Antibody Fv variants against a Streptomycetaceae acyl carrier protein

Target, the acyl carrier protein: MTIEHGTGTLRPVTAAVIEEILTTHAGVPAEALEGQLDTPLEELGVDSLAVLELEAVVADRHGLQVPEGAVGMGVNAIVDQLTAVEGGIG

Starting Fv: VH: QVQLVQSGAEVKKPGSSVKVSCKASGYISTTYYVHWVRQAPGQGLEWMGIILSKSGAAYYNQRFKGRVTITADESTSTAYMELSSLRSEDTAVYYCARYDFSNISSVYWGQGTLVTVSS VL: DIVMTQTPLSLSVTPGQPASISCRSSQSLLSSYGSSDLHWYLQKPGQSPQLLIYKVSNRASGVPDRFSGSGSGTDFTLKISRVEAEDVGVYYCMQIIGKSETFGQGTKLEIK

A model of the two together, with the target as the first chain:
Amino acid sequence: MTIEHGTGTLRPVTAAVIEEILTTHAGVPAEALEGQLDTPLEELGVDSLAVLELEAVVADRHGLQVPEGAVGMGVNAIVDQLTAVEGGIG
Amino acid sequence: QVQLVQSGAEVKKPGSSVKVSCKASGYISTTYYVHWVRQAPGQGLEWMGIILSKSGAAYYNQRFKGRVTITADESTSTAYMELSSLRSEDTAVYYCARYDFSNISSVYWGQGTLVTVSS
Amino acid sequence: DIVMTQTPLSLSVTPGQPASISCRSSQSLLSSYGSSDLHWYLQKPGQSPQLLIYKVSNRASGVPDRFSGSGSGTDFTLKISRVEAEDVGVYYCMQIIGKSETFGQGTKLEIK
């Protein structure tokens, strides 16, 4: 056994992680996110209910809280807020 | 056509529990949300909680103080709501409502399930 | 908890006349980016609720253009430009903020 990634420890939160969650858990088409990482989620058709899916997965996988009002933020802004908190766990 | 079919009416005694099912027929989706809403006789709509199909996370109206449990079985497209420690004021029609994430402008409601709590 | 207060609680309207229903929230529903998850439902007699307006002003699929919604912050309005017989029922506003949803108490619309 030579591979040790994702083995029960938190991975860094990146734009790719948030995009994966949006596409696989919140049903966002991958092409809707292409070139749109600074576009507010609501402008991409993501609603507050879909943000609850994102919140649930981020809490489960990373132990972090998605920011209040995330539906009005772009992926990059969400990542920035999550990474600012990551060092403090909470 | 998508249709939500709920389990049949129930008569319950105070202190017992009820579990209402809500099955989506002719529809397969991996991403959806199911809300549970109740309506006491002659009263308005009261939100009980929501379950997110993909993560399985559920969120509840705190007014029920932990008496509500909402679950879903993705393999059967069925959501469940269980209300415990029943009281007479829990007599109501219980509705499920299913939202497709990408299309909140279209929502499907079950037919409602009358639960009567009486001694 | 957010409280949603509807006025009036009851309307009696002559067919063809306008109707207006107000919904006020105890807290602002305006997100930091200017959006609000405020929705309107109609429950016709003996039926399950049906969505009329989502996100303040957007008509749900199949809803006639005589229905319109407006408002922001704490004050929202549903208007029916010309009431028809099939509009009879109870109208509810509903908000979603975070993990919480709240309905207004309902406005019963009847035909004179």

The site takes in target His25 to Val28, a largely helical stretch from Glu42 to Glu55, and Gly72 in a loop. It mixes the nonpolar side chains of target Leu49, Ala50 and Leu52 with the acidic Glu42, Asp47, Glu53 and Glu55. Binder residues are marked HC (heavy chain) or LC (light chain) and are numbered sequentially along each chain, without an antibody numbering scheme.

Every structure and binding outcome here is computed, not measured. Each step tests a mutation against the parent sequence, meaning the best design up to that point.

Step 1. Of the two, the parent sequence and the LC Lys55→Tyr variant, the better predicted binder is the parent. The lysine, in CDR-L2, only grazes target Asp47, and with tyrosine the complex cannot be modelled with confidence. A positive charge may be useful near this acidic surface even without a close contact. The lysine stays.

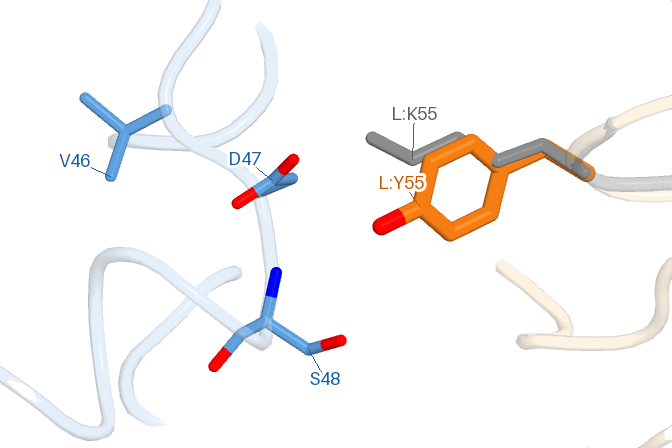
LC Lys55→Tyr is laid onto the parent's pose, with the old side chain in gray, the new one in orange, and target Val46, Asp47 and Ser48 in blue. Throughout, dashed lines are the polar contacts of just the one model drawn; a bond that most other predictions lack is treated as absent in the text.

Step 2. It would seem that LC Glu101→Ile leaves predicted affinity higher. Neither residue holds a steady target contact from this CDR-L3 position, but the interface shifts elsewhere. HC Thr31 gains contact with target His25, HC Phe101 trades target Gly27 and Val28 for Glu53, and LC Tyr33 forms a hydrogen bond to the backbone of target Gly72, while HC Tyr99 leaves target Leu49. Removing a negative charge near an acidic target plausibly helps. The mutation is carried forward.

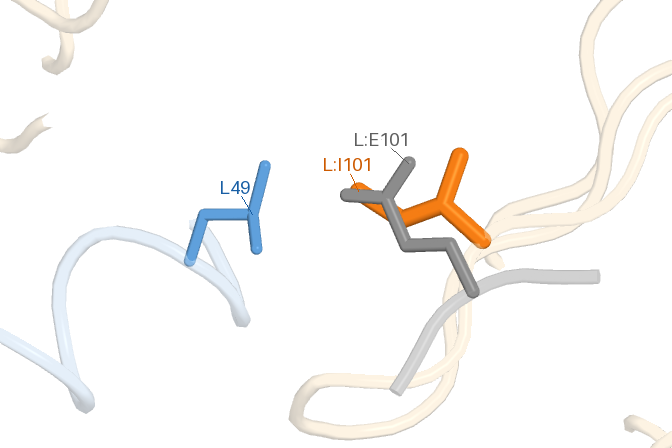
LC Glu101→Ile is shown with target Leu49.

Step 3. Think of LC Ser31→His as a roughly neutral mutation for predicted binding. The CDR-L1 serine brushes target Glu42, whereas histidine finds no lasting partner, and LC Ser35 loses its hydrogen bond to the same glutamate. That bond apparently contributes little. The parent sequence is kept.

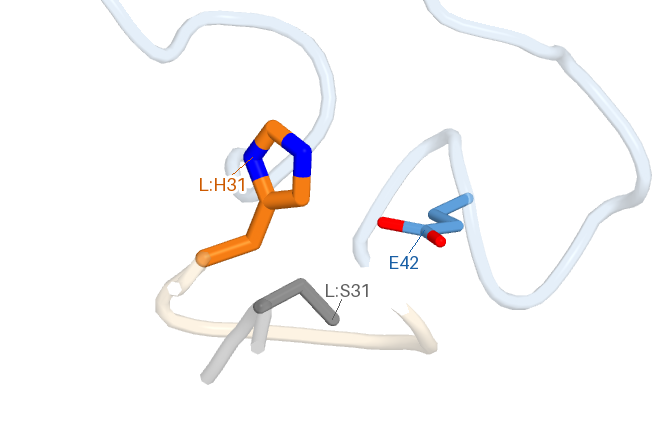
LC Ser31→His is shown with target Glu42.

Step 4. Predicted binding for LC Lys99→Met: likely far worse than that of the parent sequence. This CDR-L3 lysine lies against target Leu52 and forms a salt bridge with target Glu55, and the variant has no reliable bound arrangement. Methionine offers a similar long, flexible chain without the charge, which suggests that the salt bridge is the important part. The mutation is dropped.

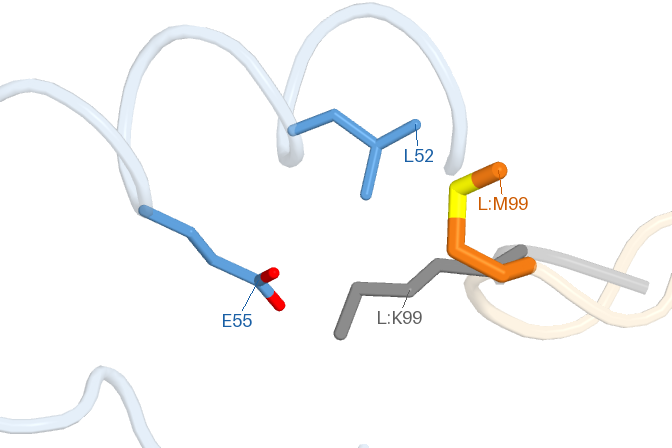
LC Lys99→Met is shown with target Leu52 and Glu55.

Step 5. Relative to the parent sequence, which now carries LC Ile101, LC Lys55→Tyr seems to strongly disfavor complex formation in the prediction. Here the lysine has no steady target contact, yet the tyrosine variant again cannot be placed with confidence. Direct contacts do not explain the loss; longer-range attraction or the bulk of the ring might. The lysine is retained.

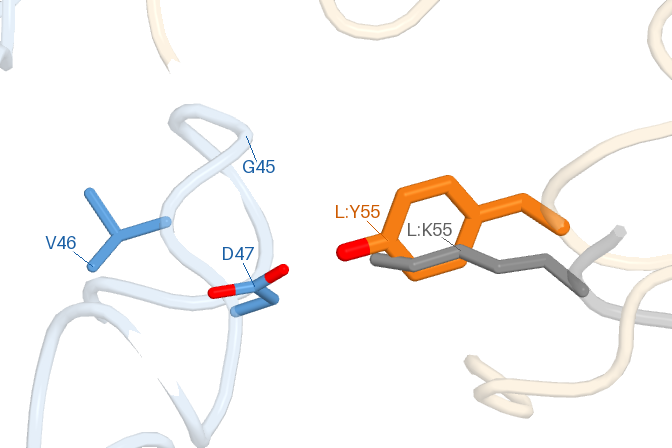
LC Lys55→Tyr is shown with target Gly45, Val46 and Asp47.

Step 6. Against the target, HC Thr31→Asp makes for a far worse predicted binder. The CDR-H1 threonine rests on target His25 and Gly27, and no trustworthy complex emerges with aspartate. A carboxylate is costly to pull out of water, and it may also be repelled by the target's acidic residues. The threonine stays.

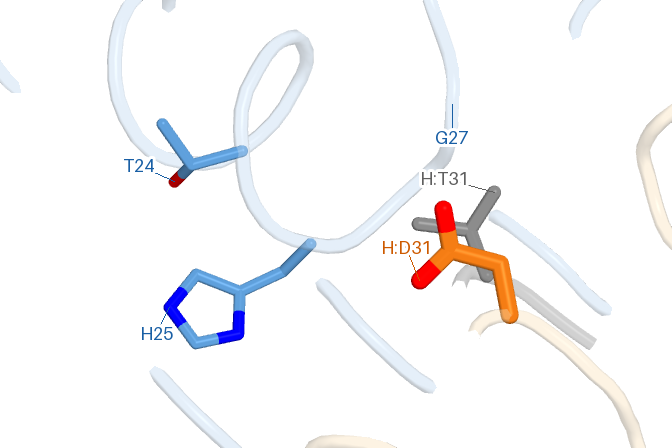
HC Thr31→Asp is shown with target Thr24, His25 and Gly27.

Step 7. Between the parent sequence and the HC Tyr33→Met variant, the better predicted binder is the variant. In the parent, this CDR-H1 tyrosine contacts target Leu49 and hydrogen-bonds to target Asp47. Methionine keeps the leucine contact, while HC Tyr99 now lies against target Asp47 and takes over the hydrogen bonding. A flexible nonpolar chain may cover the leucine while giving its neighbors more room. HC Met33 joins LC Ile101 in the parent sequence.

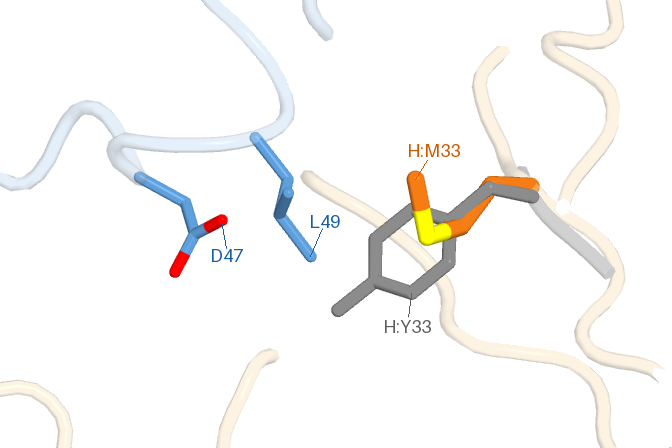
HC Tyr33→Met is shown with target Asp47 and Leu49.

Step 8. It would seem that HC Phe101→Ile leaves computed affinity lower. The CDR-H3 phenylalanine spans target Ala26, Leu49, Ala50 and Glu53, but isoleucine reaches only the two alanines. HC Thr31 also loses its packing against target Gly27, as does HC Tyr99 against target Asp47. The smaller, branched side chain probably cannot fill the space the ring covers. The phenylalanine is kept.

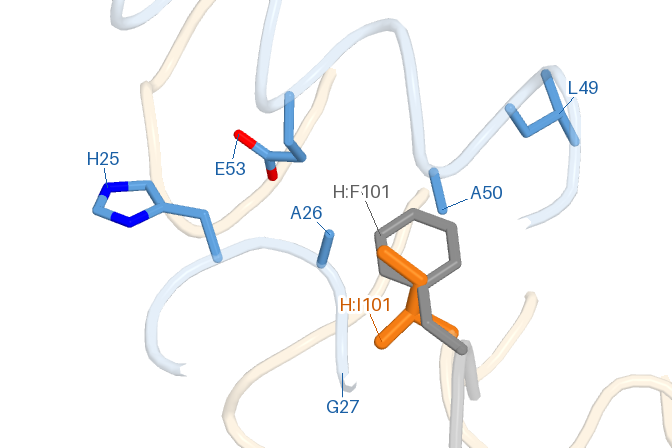
HC Phe101→Ile is shown with target His25, Ala26, Gly27, Leu49, Ala50 and Glu53.

Step 9. Think of HC Leu52→Arg as a large downgrade to predicted binding. The binder's leucine, in CDR-H2, sits against target Leu52 and Glu53, and the arginine variant yields no dependable model of the complex. Although a glutamate is close by, the position appears to need compact nonpolar packing, which a long, charged side chain supplies poorly. The mutation is dropped.

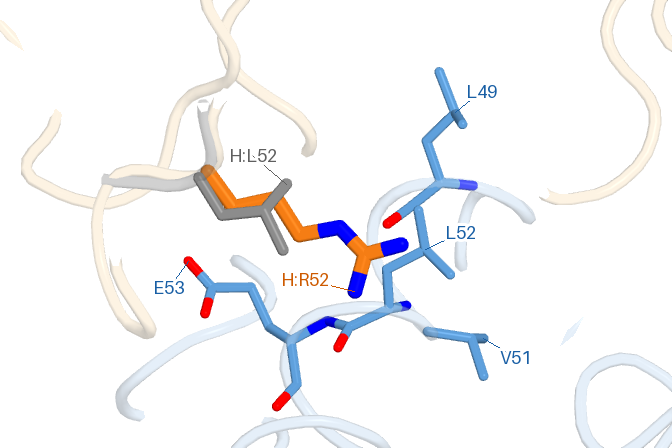
HC Leu52→Arg is laid onto the parent's pose, with target Leu49, Val51, Leu52 and Glu53.

Step 10. Expected binding for HC Leu52→Trp: likely far worse than that of the parent sequence. Leucine's fit against target Leu52 and Glu53 gives way to a complex too uncertain to read contacts from. Tryptophan is also hydrophobic, so its size or shape is the likelier problem. The parent sequence stands.

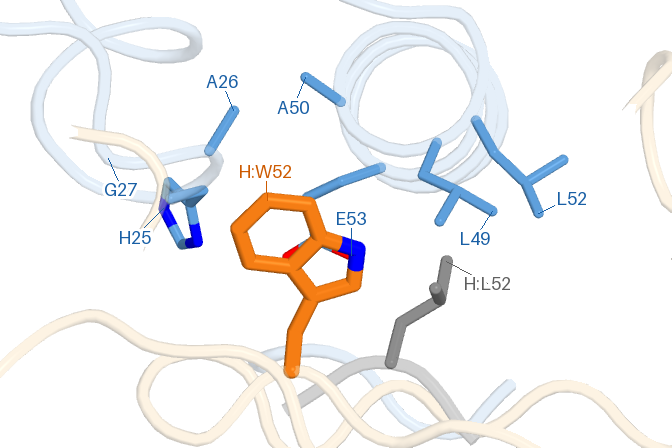
HC Leu52→Trp is shown with target His25, Ala26, Gly27, Leu49, Ala50, Leu52 and Glu53.

Step 11. Relative to the parent sequence, HC Leu52→Phe is predicted to strongly disfavor complex formation. Phenylalanine still meets target Leu52 and Glu53, and LC Lys55 gains a contact with target Asp47. However, the backbones of HC Ser53 and HC Lys54 both lose their hydrogen bonds to target Glu53. The ring seems to nudge CDR-H2 out of the position from which it grips that glutamate. The leucine stays.

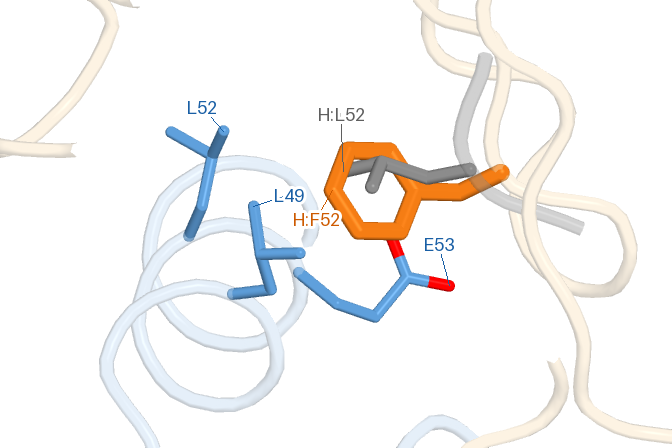
HC Leu52→Phe is shown with target Leu49, Leu52 and Glu53.

Step 12. Against the target, HC Tyr99→Leu makes for a much poorer binder in the prediction. The CDR-H3 tyrosine both touches and hydrogen-bonds to target Asp47, whereas leucine makes no consistent target contact. This comparison alone cannot separate the cost of the lost contacts from a poor fit of leucine's branched shape. The mutation is not kept.

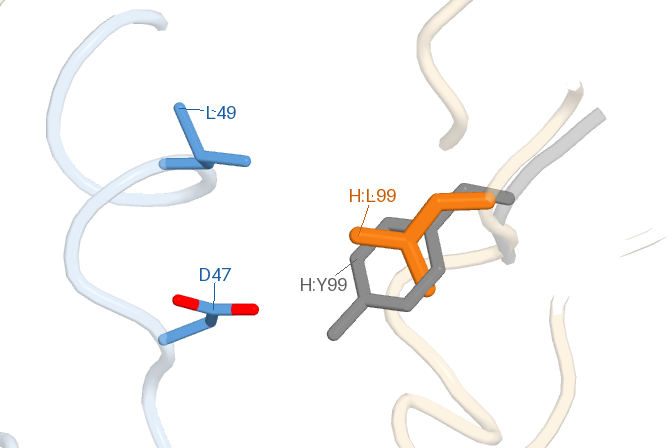
HC Tyr99→Leu is shown with target Asp47 and Leu49.

Step 13. Of the parent sequence and the HC Tyr99→Met variant, the better predicted binder is the variant. Methionine also gives up the hydrogen bond and only skims target Asp47, so the contacts do not account for the gain. Taken with step 12, this suggests that the bond is dispensable and that an unbranched, flexible chain fits where leucine does not. HC Met99 is carried forward.

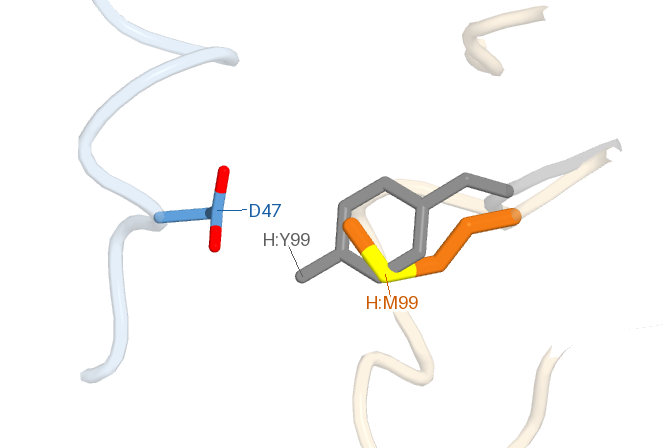
HC Tyr99→Met is shown with target Asp47.

Step 14. It would seem that HC Lys54→Arg leaves predicted affinity about where it was. At this CDR-H2 position both residues lean on target His25 and bond to target Glu53 through their own backbone. Arginine adds a hydrogen bond to the backbone of target Thr24, which may do little more than replace a bond to water. The parent sequence keeps lysine.

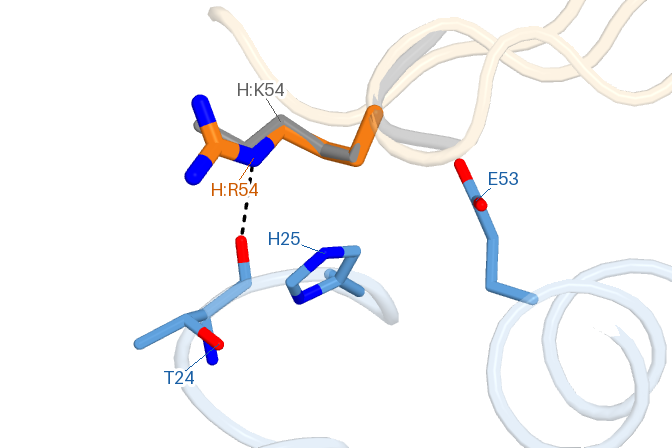
HC Lys54→Arg is shown with target Thr24, His25 and Glu53.

Step 15. Think of HC Leu52→Phe, now alongside HC Met99, as a large downgrade to modelled binding. The ring reaches target Leu49 as well as Leu52 and Glu53, but the backbone bonds from HC Ser53 and HC Lys54 to target Glu53 vanish again, and HC Thr31 parts from target Gly27. Extra nonpolar contact apparently cannot repay the loss of those bonds. The leucine is retained.

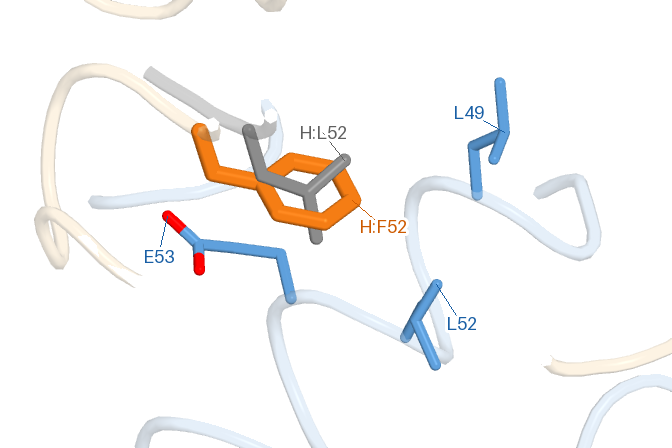
HC Leu52→Phe is shown with target Leu49, Leu52 and Glu53.

Step 16. Computed binding for HC Ser53→Tyr: likely worse than that of the parent sequence. The serine's backbone hydrogen bond to target Glu53 is replaced by a glancing contact. A side chain can influence a backbone bond by changing how its loop sits, and the bulky tyrosine may do so in CDR-H2. The serine stays.

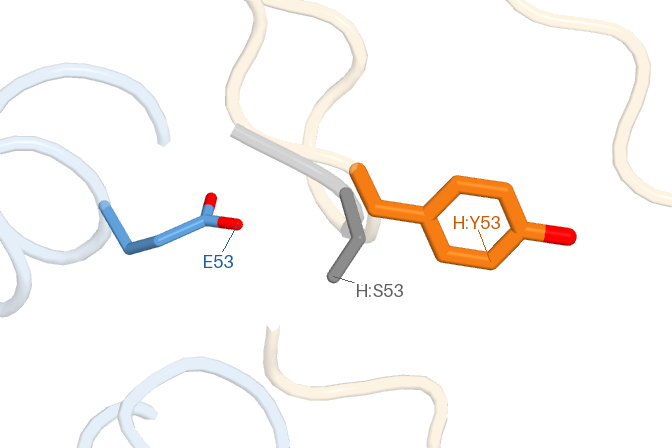
HC Ser53→Tyr is shown with target Glu53.

Step 17. Relative to the parent sequence, LC Asp37→Ser is predicted to strongly disfavor complex formation. The CDR-L1 aspartate hydrogen-bonds to target Ser48, although it lies near the like charge of target Asp47. The shorter serine removes that charge but scarcely reaches target Ser48. The hydrogen bond appears to be worth more than the repulsion costs, and the aspartate is kept.

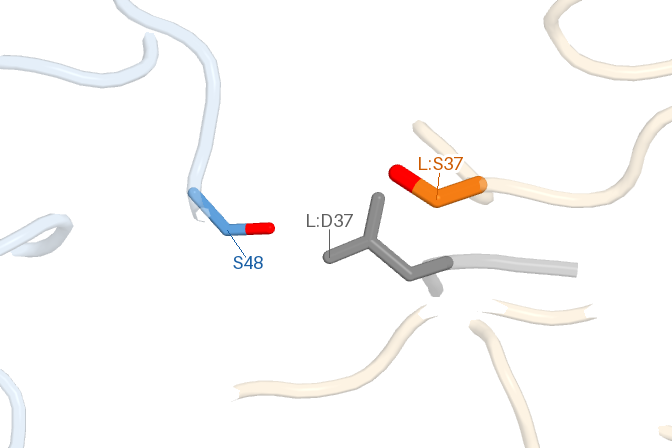
LC Asp37→Ser is shown with target Ser48.

The best design overall comes from step 13 and carries LC Glu101→Ile + HC Tyr33→Met + HC Tyr99→Met. It is predicted to bind far better than the start, with a confidently modelled interface.

Final Fv: VH: QVQLVQSGAEVKKPGSSVKVSCKASGYISTTYMVHWVRQAPGQGLEWMGIILSKSGAAYYNQRFKGRVTITADESTSTAYMELSSLRSEDTAVYYCARMDFSNISSVYWGQGTLVTVSS VL: DIVMTQTPLSLSVTPGQPASISCRSSQSLLSSYGSSDLHWYLQKPGQSPQLLIYKVSNRASGVPDRFSGSGSGTDFTLKISRVEAEDVGVYYCMQIIGKSITFGQGTKLEIK

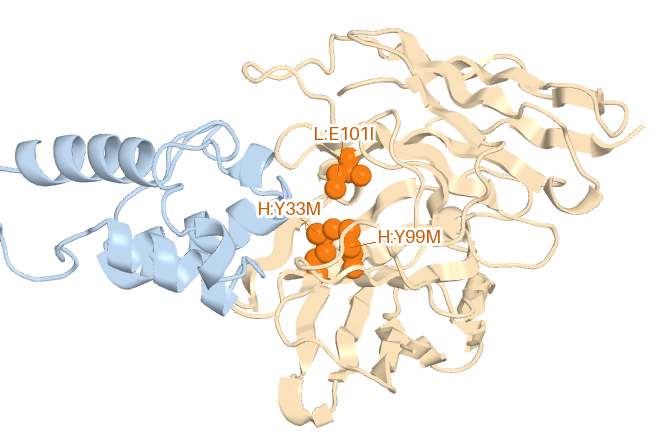
The whole final complex is shown with the target in pale blue, the binder in pale orange, and the side chains that differ from the start as orange spheres.

The predictions favor a binder that covers the target's nonpolar patch while holding a few polar anchors. Target Leu49 is surrounded by HC Met33, HC Phe101, LC Ile96 and, in the final model, LC Ile101. Shape seems to matter as much as hydrophobicity: phenylalanine is preferred to isoleucine at HC 101, methionine to tyrosine at HC 33, and methionine to both tyrosine and leucine at HC 99.

The favored anchors are the hydrogen bonds from HC Ser53, Lys54 and Ser55 to target Glu53, the salt bridge from LC Lys99 to target Glu55, and the hydrogen bond from LC Asp37 to target Ser48. In CDR-H2 this means leucine at HC 52 and a small side chain at HC 53, with either lysine or arginine at HC 54. The predictions argue against aromatic rings or arginine at HC 52, acidic side chains at HC 31 and LC 101, and tyrosine in place of LC Lys55. On this acidic site they generally favor keeping positive charge and avoiding negative charge, unless it makes a specific bond as LC Asp37 does.